Substitutions in a minibinder against a Bacillaceae DUF3907 family protein

The target was a DUF3907 family protein from Bacillaceae, possibly a single domain of it.

Target sequence: MENTRLKSELKRVVVFLEDVVDKITNYLNDTTITSLENEIAGDKDYFLKLLKSIRKLVVFCEEALDACITILRNQPFKEDVANQLLFKVYQQCIERYFHPKNDVWYEDSRSAYSSTKAIVFRKTPPPSLADLITAFEDDFQVVREALDKGVQPQF

Starting binder sequence: QKNRFKYLRKLYRRIKKLLFKNFKGFNTEFFFFFTEFIFNGDSSDDDLFSILPFLNGKLIILLFFYQKVLKILFDEDDDDFFEFLR

The two are predicted to dock like this:
């Protein structure tokens, strides 16, 4: 049943977004530009851009989370709205993670053929920040694959 | 060494709650799409003003604050937040 499948997909996205929002907000709550500069000598402007990109990502993920919860809570369940929201999660949360607009890291196109991490930082990042971002990669990839197959009926 | 993120996040979440409380036409889906319009293009404050004729004055003030708080949150070193509050 299409309605049951969409609800299941949306609930899976909620669990994913809850984890992302929780971990990134906890990181950002304890992190300043000063703390990053104390962690490792590096490019301050690059560290500022990294923080900017992560703050944008978490805002979009949290807004998407709120929307997913609202759609799941409201009756009747509106399949067209759910499909539009899942497409926006793909565009604004998933793609923003792999391809940040300020280009602070990029996705290595060869990662699909190896078990190595796809995220490649443009400059040396603080280890704590690199660990945070690369820790999410598998979860973001699983959701990307699920949304890529399920959001468009055409292959 | 003041961490602005925690304070600014609490603030924008509070503004969002006030918008939901005061305007039945605003919901979480609208904020998701609204955030998309504000921050996915090279949009300026003028893009926000393109939707203002459809909103009452109280909503316009709250949306302006919401937009400014989000822009400051995205850029930790931006002093616009303090100008905005004055």
């Amino acid at each position: 049943m299409e309605n049951t499948r969409l609800k299941s997909e949306l609930k899976r996205v909620v669990v994913f977004l809850e984890d992302v929002v929780d971990k990134i907000t906890n990181y950002l709550n304890d992190t300043t530009i000063t703390s990053l500069e104390n962690e490792i000598a590096g490019d301050k402007d690059y560290f500022l851009k990294l923080l900017k990109s992560i703050r944008k990502l978490v805002v979009f993920c949290e807004e998407a989370l709120d929307a997913c919860i609202t759609i799941l809570r409201n009756q009747p369940f509106k399949e067209d709205v759910a499909n539009q929201l899942l497409f926006k999660v793909y565009q604004q949360c998933i793609e923003r993670y792999f391809h940040p607009k300020n280009d602070v890291w990029y996705e290595d196109s060869r990662s699909a053929y190896s078990s190595t991490k796809a995220i490649v930082f443009r400059k040396t990042p603080p280890p704590s920040l690199a660990d945070l971002i690369t820790a999410f990669e598998d979860d973001f990839q699983v959701v990307r694959e699920a949304l890529d197959k399920g959001v468009q009926p055409q292959f | 060494q003041k961490n602005r993120f925690k304070y600014l996040r609490k603030l924008y979440r509070r503004i969002k709650k006030l918008l939901f409380k005061n305007f039945k036409g605003f919901n979480t889906e609208f904020f998701f799409f609204f955030t998309e319009f504000i921050f996915n293009g090279d949009s300026s404050d003028d893009d926000l003003f393109s939707i203002l004729p459809f909103l009452n004055g109280k909503l316009i003030i709250l949306l302006f604050f919401y937009q400014k708080v989000l822009k400051i949150l995205f850029d930790e070193d931006d002093d616009d937040f303090f100008e905005f509050l004055r």

All structures and binding effects here were computed, not measured, and may be mistaken.

Round 1 tried F5W in helix 1 of the binder, where F5 lay against target T25, L28, R55 and V58. With F5W installed, the binder was predicted to be about equivalent, and the starting design remained the incumbent. The tryptophan gave up T25, kept the rest, reached target V59 and hydrogen-bonded to target N29. Binder L70 and L73 lost their target contacts. The site seemed to have room for a larger aromatic ring, with gains and losses roughly cancelling.

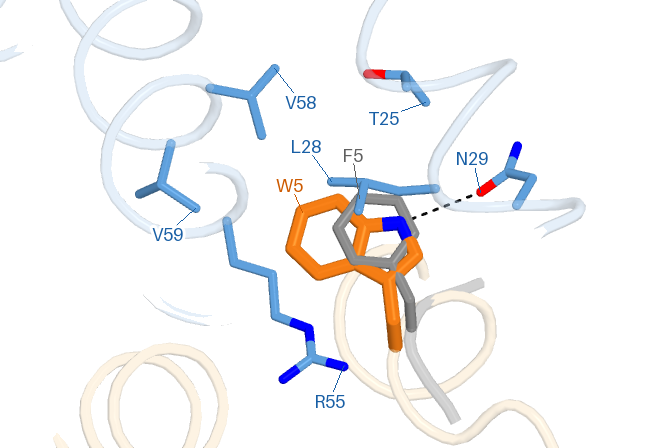
F5W beside target T25, L28, N29, R55, V58 and V59, with the old side chain gray, the new one orange and target residues blue. Only one of the repeated predictions is pictured each time, with dashes for its possible hydrogen bonds; some don't hold up in repeat predictions, and the text doesn't count them.

Round 2 made L70V/L73Y in helix 4. Binder L70 rested on target V59, and L73 made a backbone hydrogen bond with target R55. The predicted hold on the target loosened. The complex could not be placed reliably, so the new contacts were unknown. Valine may have been too short to reach V59, or tyrosine too bulky for its place.

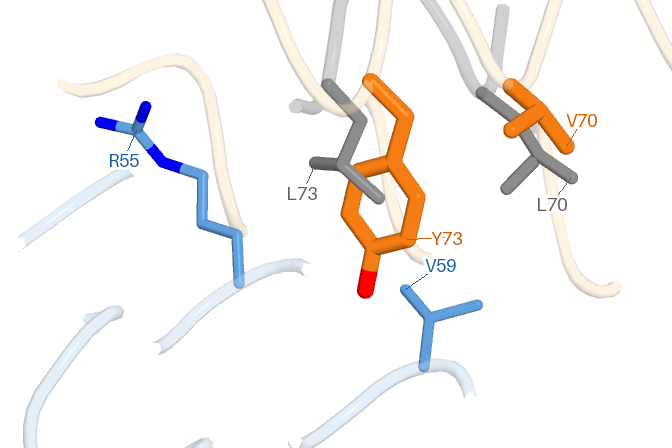
L70V/L73Y with target R55 and V59.

Round 3 tested F5Q, replacing the ring that lay among target T25, L28, R55 and V58. The substitution was classed as strongly affinity-reducing in the prediction. No dependable binding arrangement emerged. A flexible, polar glutamine probably could not cover this largely nonpolar patch as phenylalanine and tryptophan had.

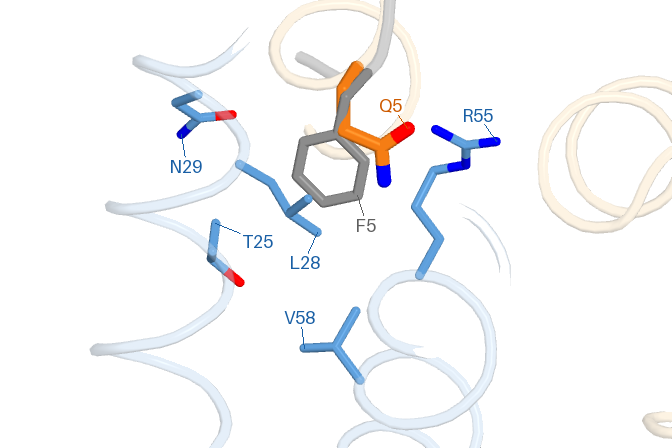
F5Q with target T25, L28, N29, R55 and V58.

Round 4 introduced E36V/F39A in helix 2. Binder E36 touched target Q92 and formed a salt bridge with target K88, while F39 leaned on target F60. The pair was computed to bind better than the incumbent and was carried forward. V36 gave up the salt bridge but met F60 as well as Q92. A39 still touched F60 and added contact with target K56, including a backbone hydrogen bond, and binder F32 reached target V89. Compact nonpolar side chains may have let the helix settle more snugly around F60, though neither substitution was tested alone.

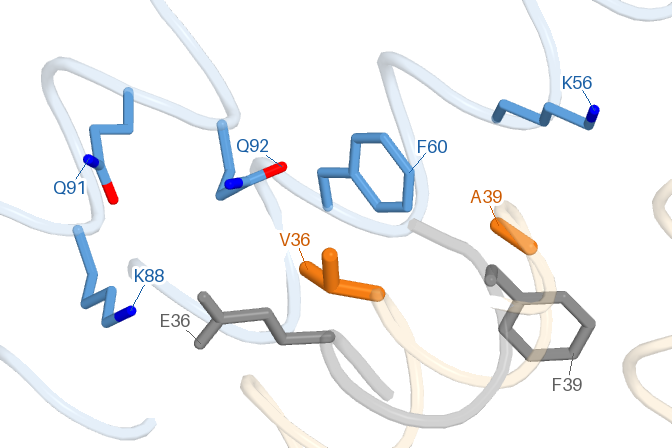
E36V/F39A among target K56, F60, K88, Q91 and Q92.

Round 5 applied T35K to the new incumbent. Binder T35, in helix 2, sat against target F60 and E63. The predicted binding verdict was unfavorable. The binder shifted, and the lysine ended up against target Q92 and close to the like charge of target K101, while binder F32 lost touch with F60 and E63. A long, positive side chain likely suited neither the space beside F60 nor the basic surface beyond it.

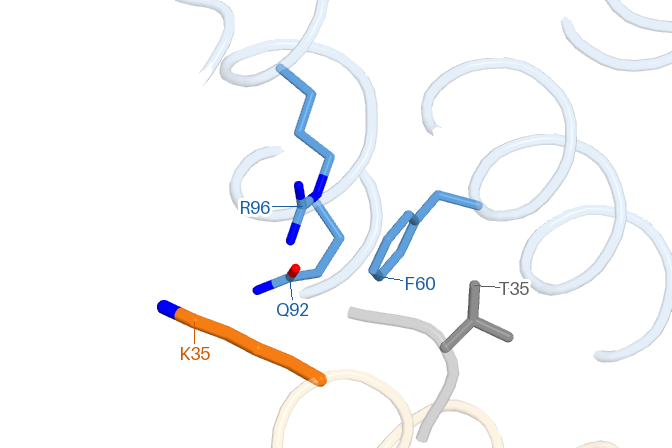
T35K with target F60, Q92 and R96, the old binder overlaid on the new pose.

Round 6 tried K16Q in helix 1, where binder K16 formed salt bridges with target E63 and D66. With K16Q installed, the binder was expected to be inferior. Glutamine kept only a hydrogen bond to E63. A neutral amide can donate hydrogen bonds but cannot offset the charge of neighboring carboxylates, which probably explained the loss.

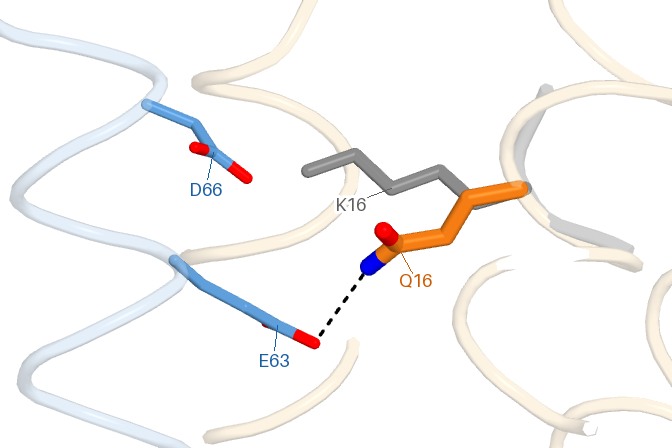
K16Q facing target E63 and D66.

Round 7 made R13H, one helical turn earlier. Binder R13 lay along target E62 and paired its charge with both E62 and D66. The modelled grip on the target weakened. Histidine hydrogen-bonded to E62, but the salt bridges were gone. Being shorter and mostly uncharged at neutral pH, it apparently could not serve both acids as arginine had.

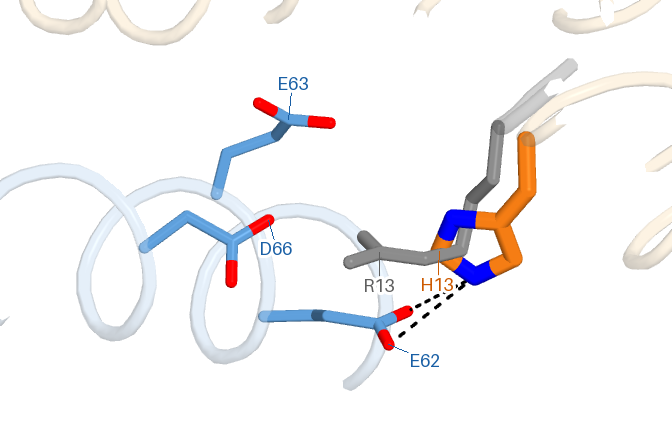
R13H near target E62, E63 and D66.

Round 8 tested F5I, again at the binder phenylalanine that covered target T25, L28, R55 and V58. The prediction classed it as sharply affinity-reducing. The binder found no reliable placement. Since isoleucine is thoroughly nonpolar, hydrophobicity alone seemed insufficient here, and the reach and flat face of an aromatic ring were the likelier requirement.

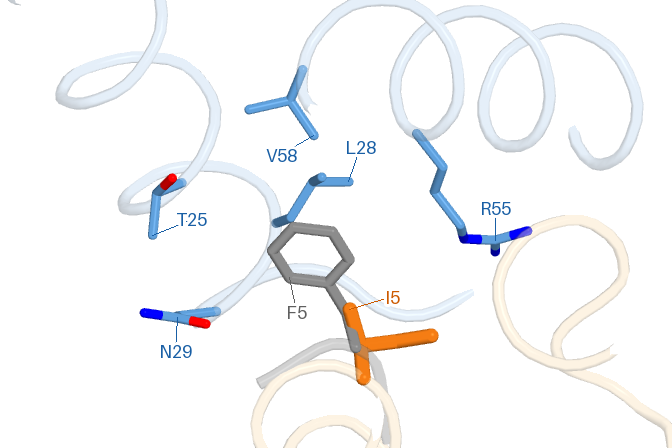
F5I with target T25, L28, N29, R55 and V58.

Round 9 combined Y12L/E76S. Binder Y12, in helix 1, rested on target V59, and E76, in the loop after helix 4, only grazed target R55. Predicted binding came out worse than the incumbent's. L12 left V59 and merely brushed target E63, while S76 had faint contact with target K52 and R55. Binder F5, R13 and K16 also lost some packing. Uncovering V59 may have been the cost, as may removing a negative charge from a basic neighborhood.

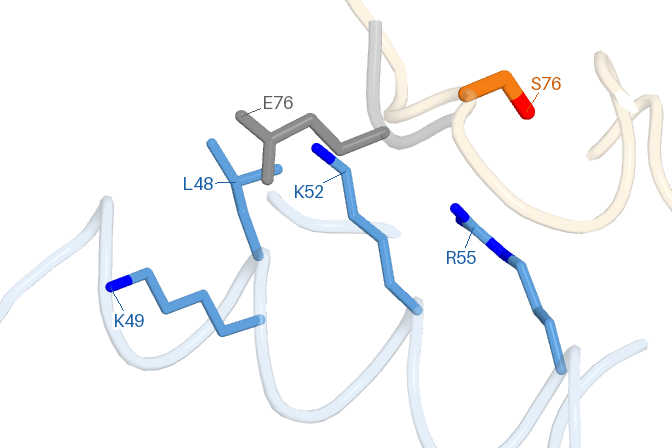
E76S near target L48, K49, K52 and R55.

Round 10 made K6H/R9M in helix 1. Binder K6 touched target N29, and R9 lay against target T25 while forming a salt bridge with target E62. The computed verdict on binding was unfavorable. H6 hardly reached N29, and M9 only skimmed target V59 and E62. Binder R13 also lost its salt bridge to target D66. Weaker charge pairing with the acidic patch was a plausible cause, although the histidine could have contributed.

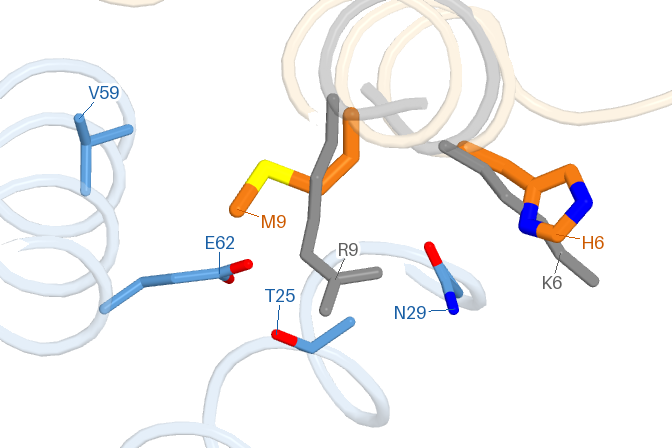
K6H/R9M with target T25, N29, V59 and E62.

Round 11 tried F31N/F74K. Binder F31, in helix 2, had only slight contact with target E63. F74, in helix 4, lay against target K56 and V59 and made a backbone hydrogen bond with target R55. With both installed, the binder was predicted to be far inferior. No trustworthy complex was obtained. Lysine at position 74 would have removed nonpolar cover from V59 and brought a positive charge toward R55 and K56. Losing F31 might also have disturbed the binder's own fold.

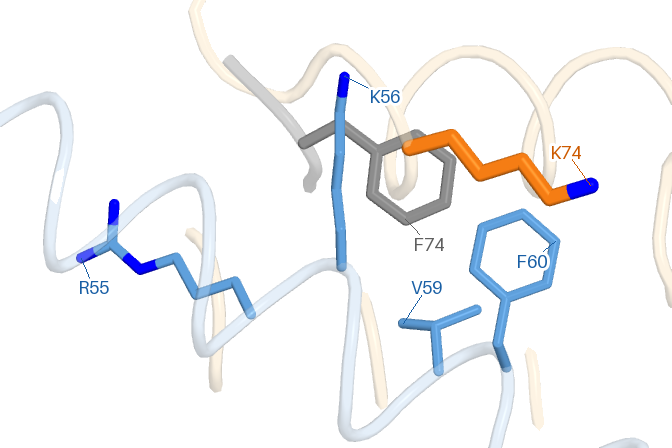
F74K with target R55, K56, V59 and F60.

Round 12 tested R13Q/K16Y, replacing the binder residues whose salt bridges spanned target E62, E63 and D66. The predicted hold loosened severely. The binder had no well-defined position on the target. Neutralizing either residue alone had already been unfavorable, so removing both charges probably left the acidic patch without enough partners.

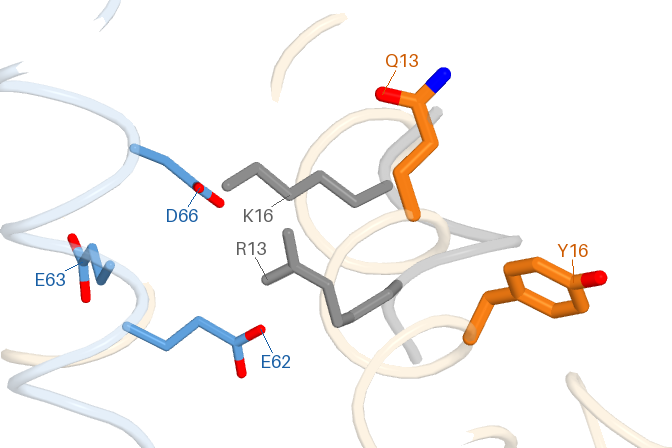
R13Q/K16Y with target E62, E63 and D66.

Round 13 introduced F33M in helix 2, where binder F33 lay against target K88. It was classed as affinity-enhancing in the prediction and joined E36V/F39A in the incumbent. Methionine kept the same contact with K88. Elsewhere, binder D45 gained a salt bridge with K88, and binder N3 and L73 gained contact with target T32 and R55, respectively. The contacts at position 33 did not explain the improvement, but the ring there appeared dispensable.

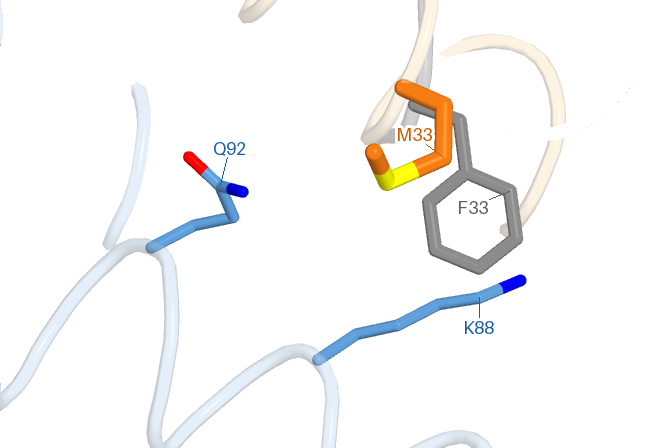
F33M beside target K88 and Q92.

Round 14 made N3L/F31A. Binder N3, in the loop before helix 1, hydrogen-bonded to the backbone of target L28 and N29 and touched target T32, whereas F31 just brushed target E63. The variant was computed to bind worse than the incumbent. L3 kept only a glancing contact with N29, and A31 remained marginal at E63. A leucine side chain cannot form hydrogen bonds, which offered the simplest explanation, though an effect of F31A was not excluded.

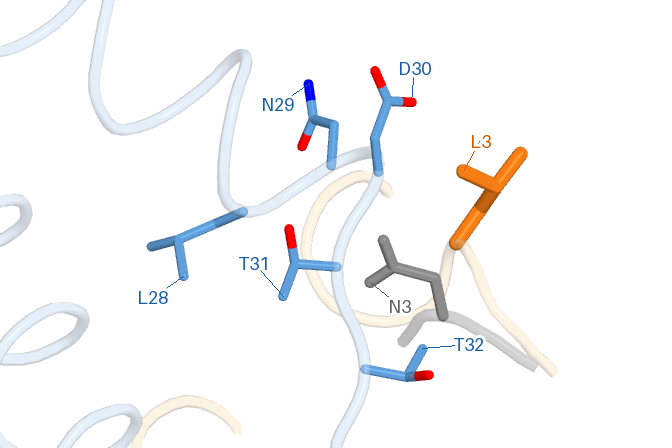
N3L near target L28, N29, D30, T31 and T32.

Round 15 combined K16L/F32Y. Binder K16 bridged target E63 and D66, and F32, in helix 2, was nestled among target E63, A64, L85, K88, V89, Q92 and C93. The predicted binding verdict was strongly unfavorable. The binder shifted, leaving Y32 without consistent target contact, and binder T28 came away from target D66 and A67. L16 touched E63 but made no salt bridges. The pocket may have had no place for a hydroxyl group, compounding the loss of charge at position 16.

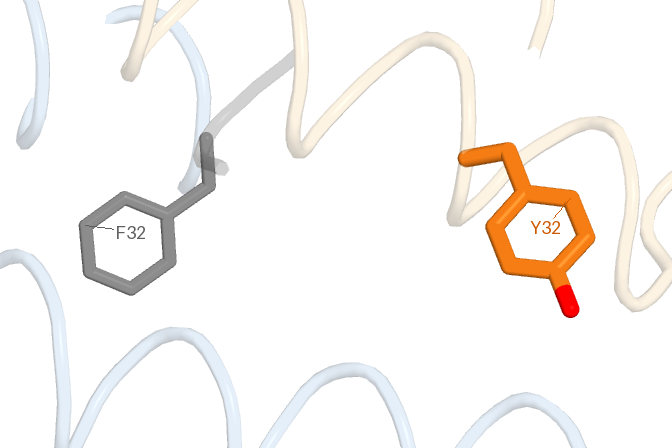
F32Y, with the old binder overlaid on the new pose and no target residue near enough to draw.

Round 16 tried M33D/N40D in helix 2. Binder M33 rested on target K88, and N40 touched target K101. With these installed, the binder was predicted to be superior, and it became the incumbent. D33 formed a salt bridge with K88, and D40 formed one with target R96. Negative charges probably complemented this basic stretch of the target, although the share of each substitution was unknown.

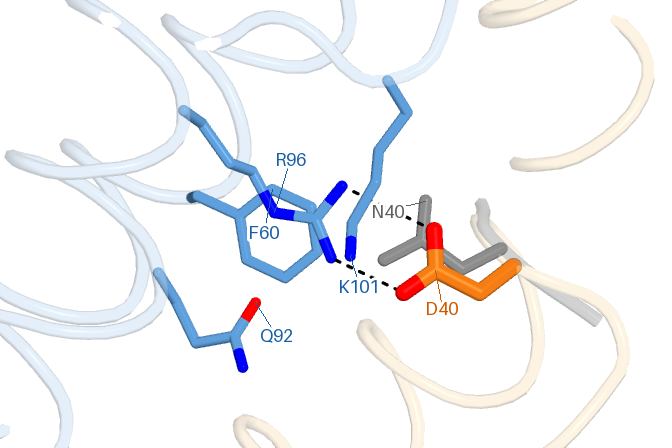
N40D with target F60, Q92, R96 and K101.

Round 17 tested R13M, at the binder arginine that paired with target E62 and D66. The modelled hold on the target slackened. Methionine still lay along E62 but formed no salt bridges, and binder L73 lost its contacts with target R55. Histidine had offered a hydrogen bond and methionine offered packing, yet both fell short, suggesting that the position needed a positive charge.

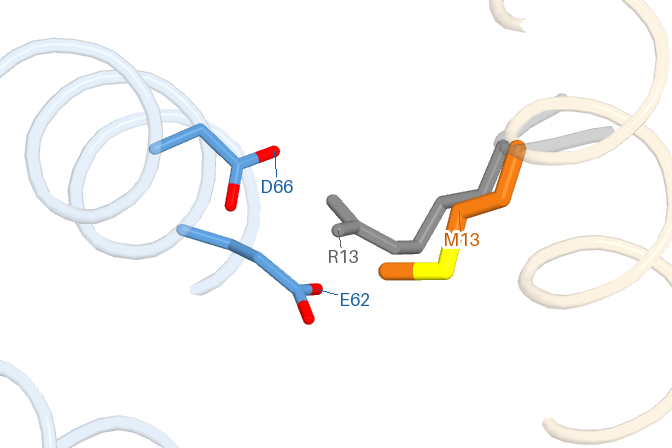
R13M facing target E62 and D66.

Round 18 made F5V/T28V. Binder F5 covered target T25, L28, R55 and V58, and binder T28, in helix 2, touched target A67 and T70. The pair was classed as strongly affinity-reducing in the prediction. V28 kept the threonine's contacts. V5 touched target L28 and N29, with a backbone hydrogen bond to N29, but no longer reached T25, R55 or V58. Binder N3 also lost its hydrogen bonds to the target backbone. Given F5Q and F5I, the missing ring was the likelier cause, though T28V was never tested separately.

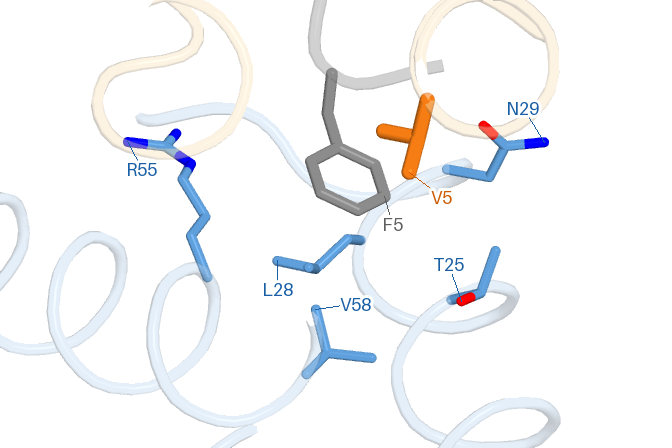
F5V with target T25, L28, N29, R55 and V58.

The best design overall came from round 16 and carried F33D/E36V/F39A/N40D relative to the start. It was predicted to bind far better than the starting design, with a confidently modelled interface.

Final binder sequence: QKNRFKYLRKLYRRIKKLLFKNFKGFNTEFFFDFTVFIADGDSSDDDLFSILPFLNGKLIILLFFYQKVLKILFDEDDDDFFEFLR

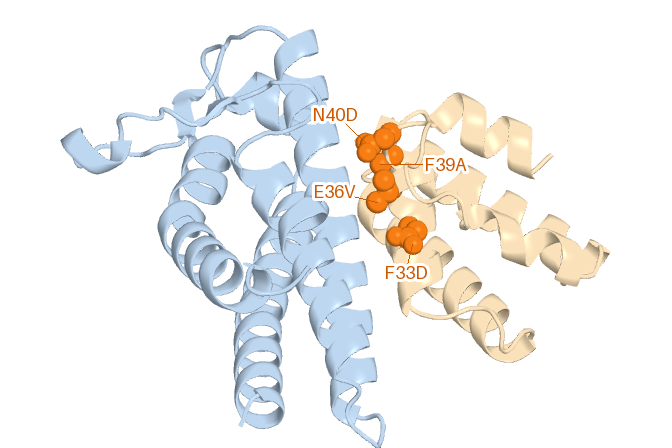
The whole final complex, with the target pale blue, the binder pale orange and the side chains that differ from the start as orange spheres.

Overall, the predictions favored a large aromatic residue at binder position 5, over target T25, L28, R55 and V58, and positive charges at positions 13 and 16, facing target E62, E63 and D66. On helix 2 they favored compact nonpolar residues at 36 and 39 around target F60, and aspartates at 33 and 40 opposite target K88 and R96, each supported as a pair. With less certainty, since they were changed only in combination, they also favored keeping binder N3 for backbone hydrogen bonds, R9 for target E62, F32 in the pocket by target A64 and L85, and Y12, L70 and F74 over target V59. The choices to avoid were non-aromatic residues at binder position 5, neutral residues at 13 or 16, lysine at 35, and probably lysine at 74 and tyrosine at 32.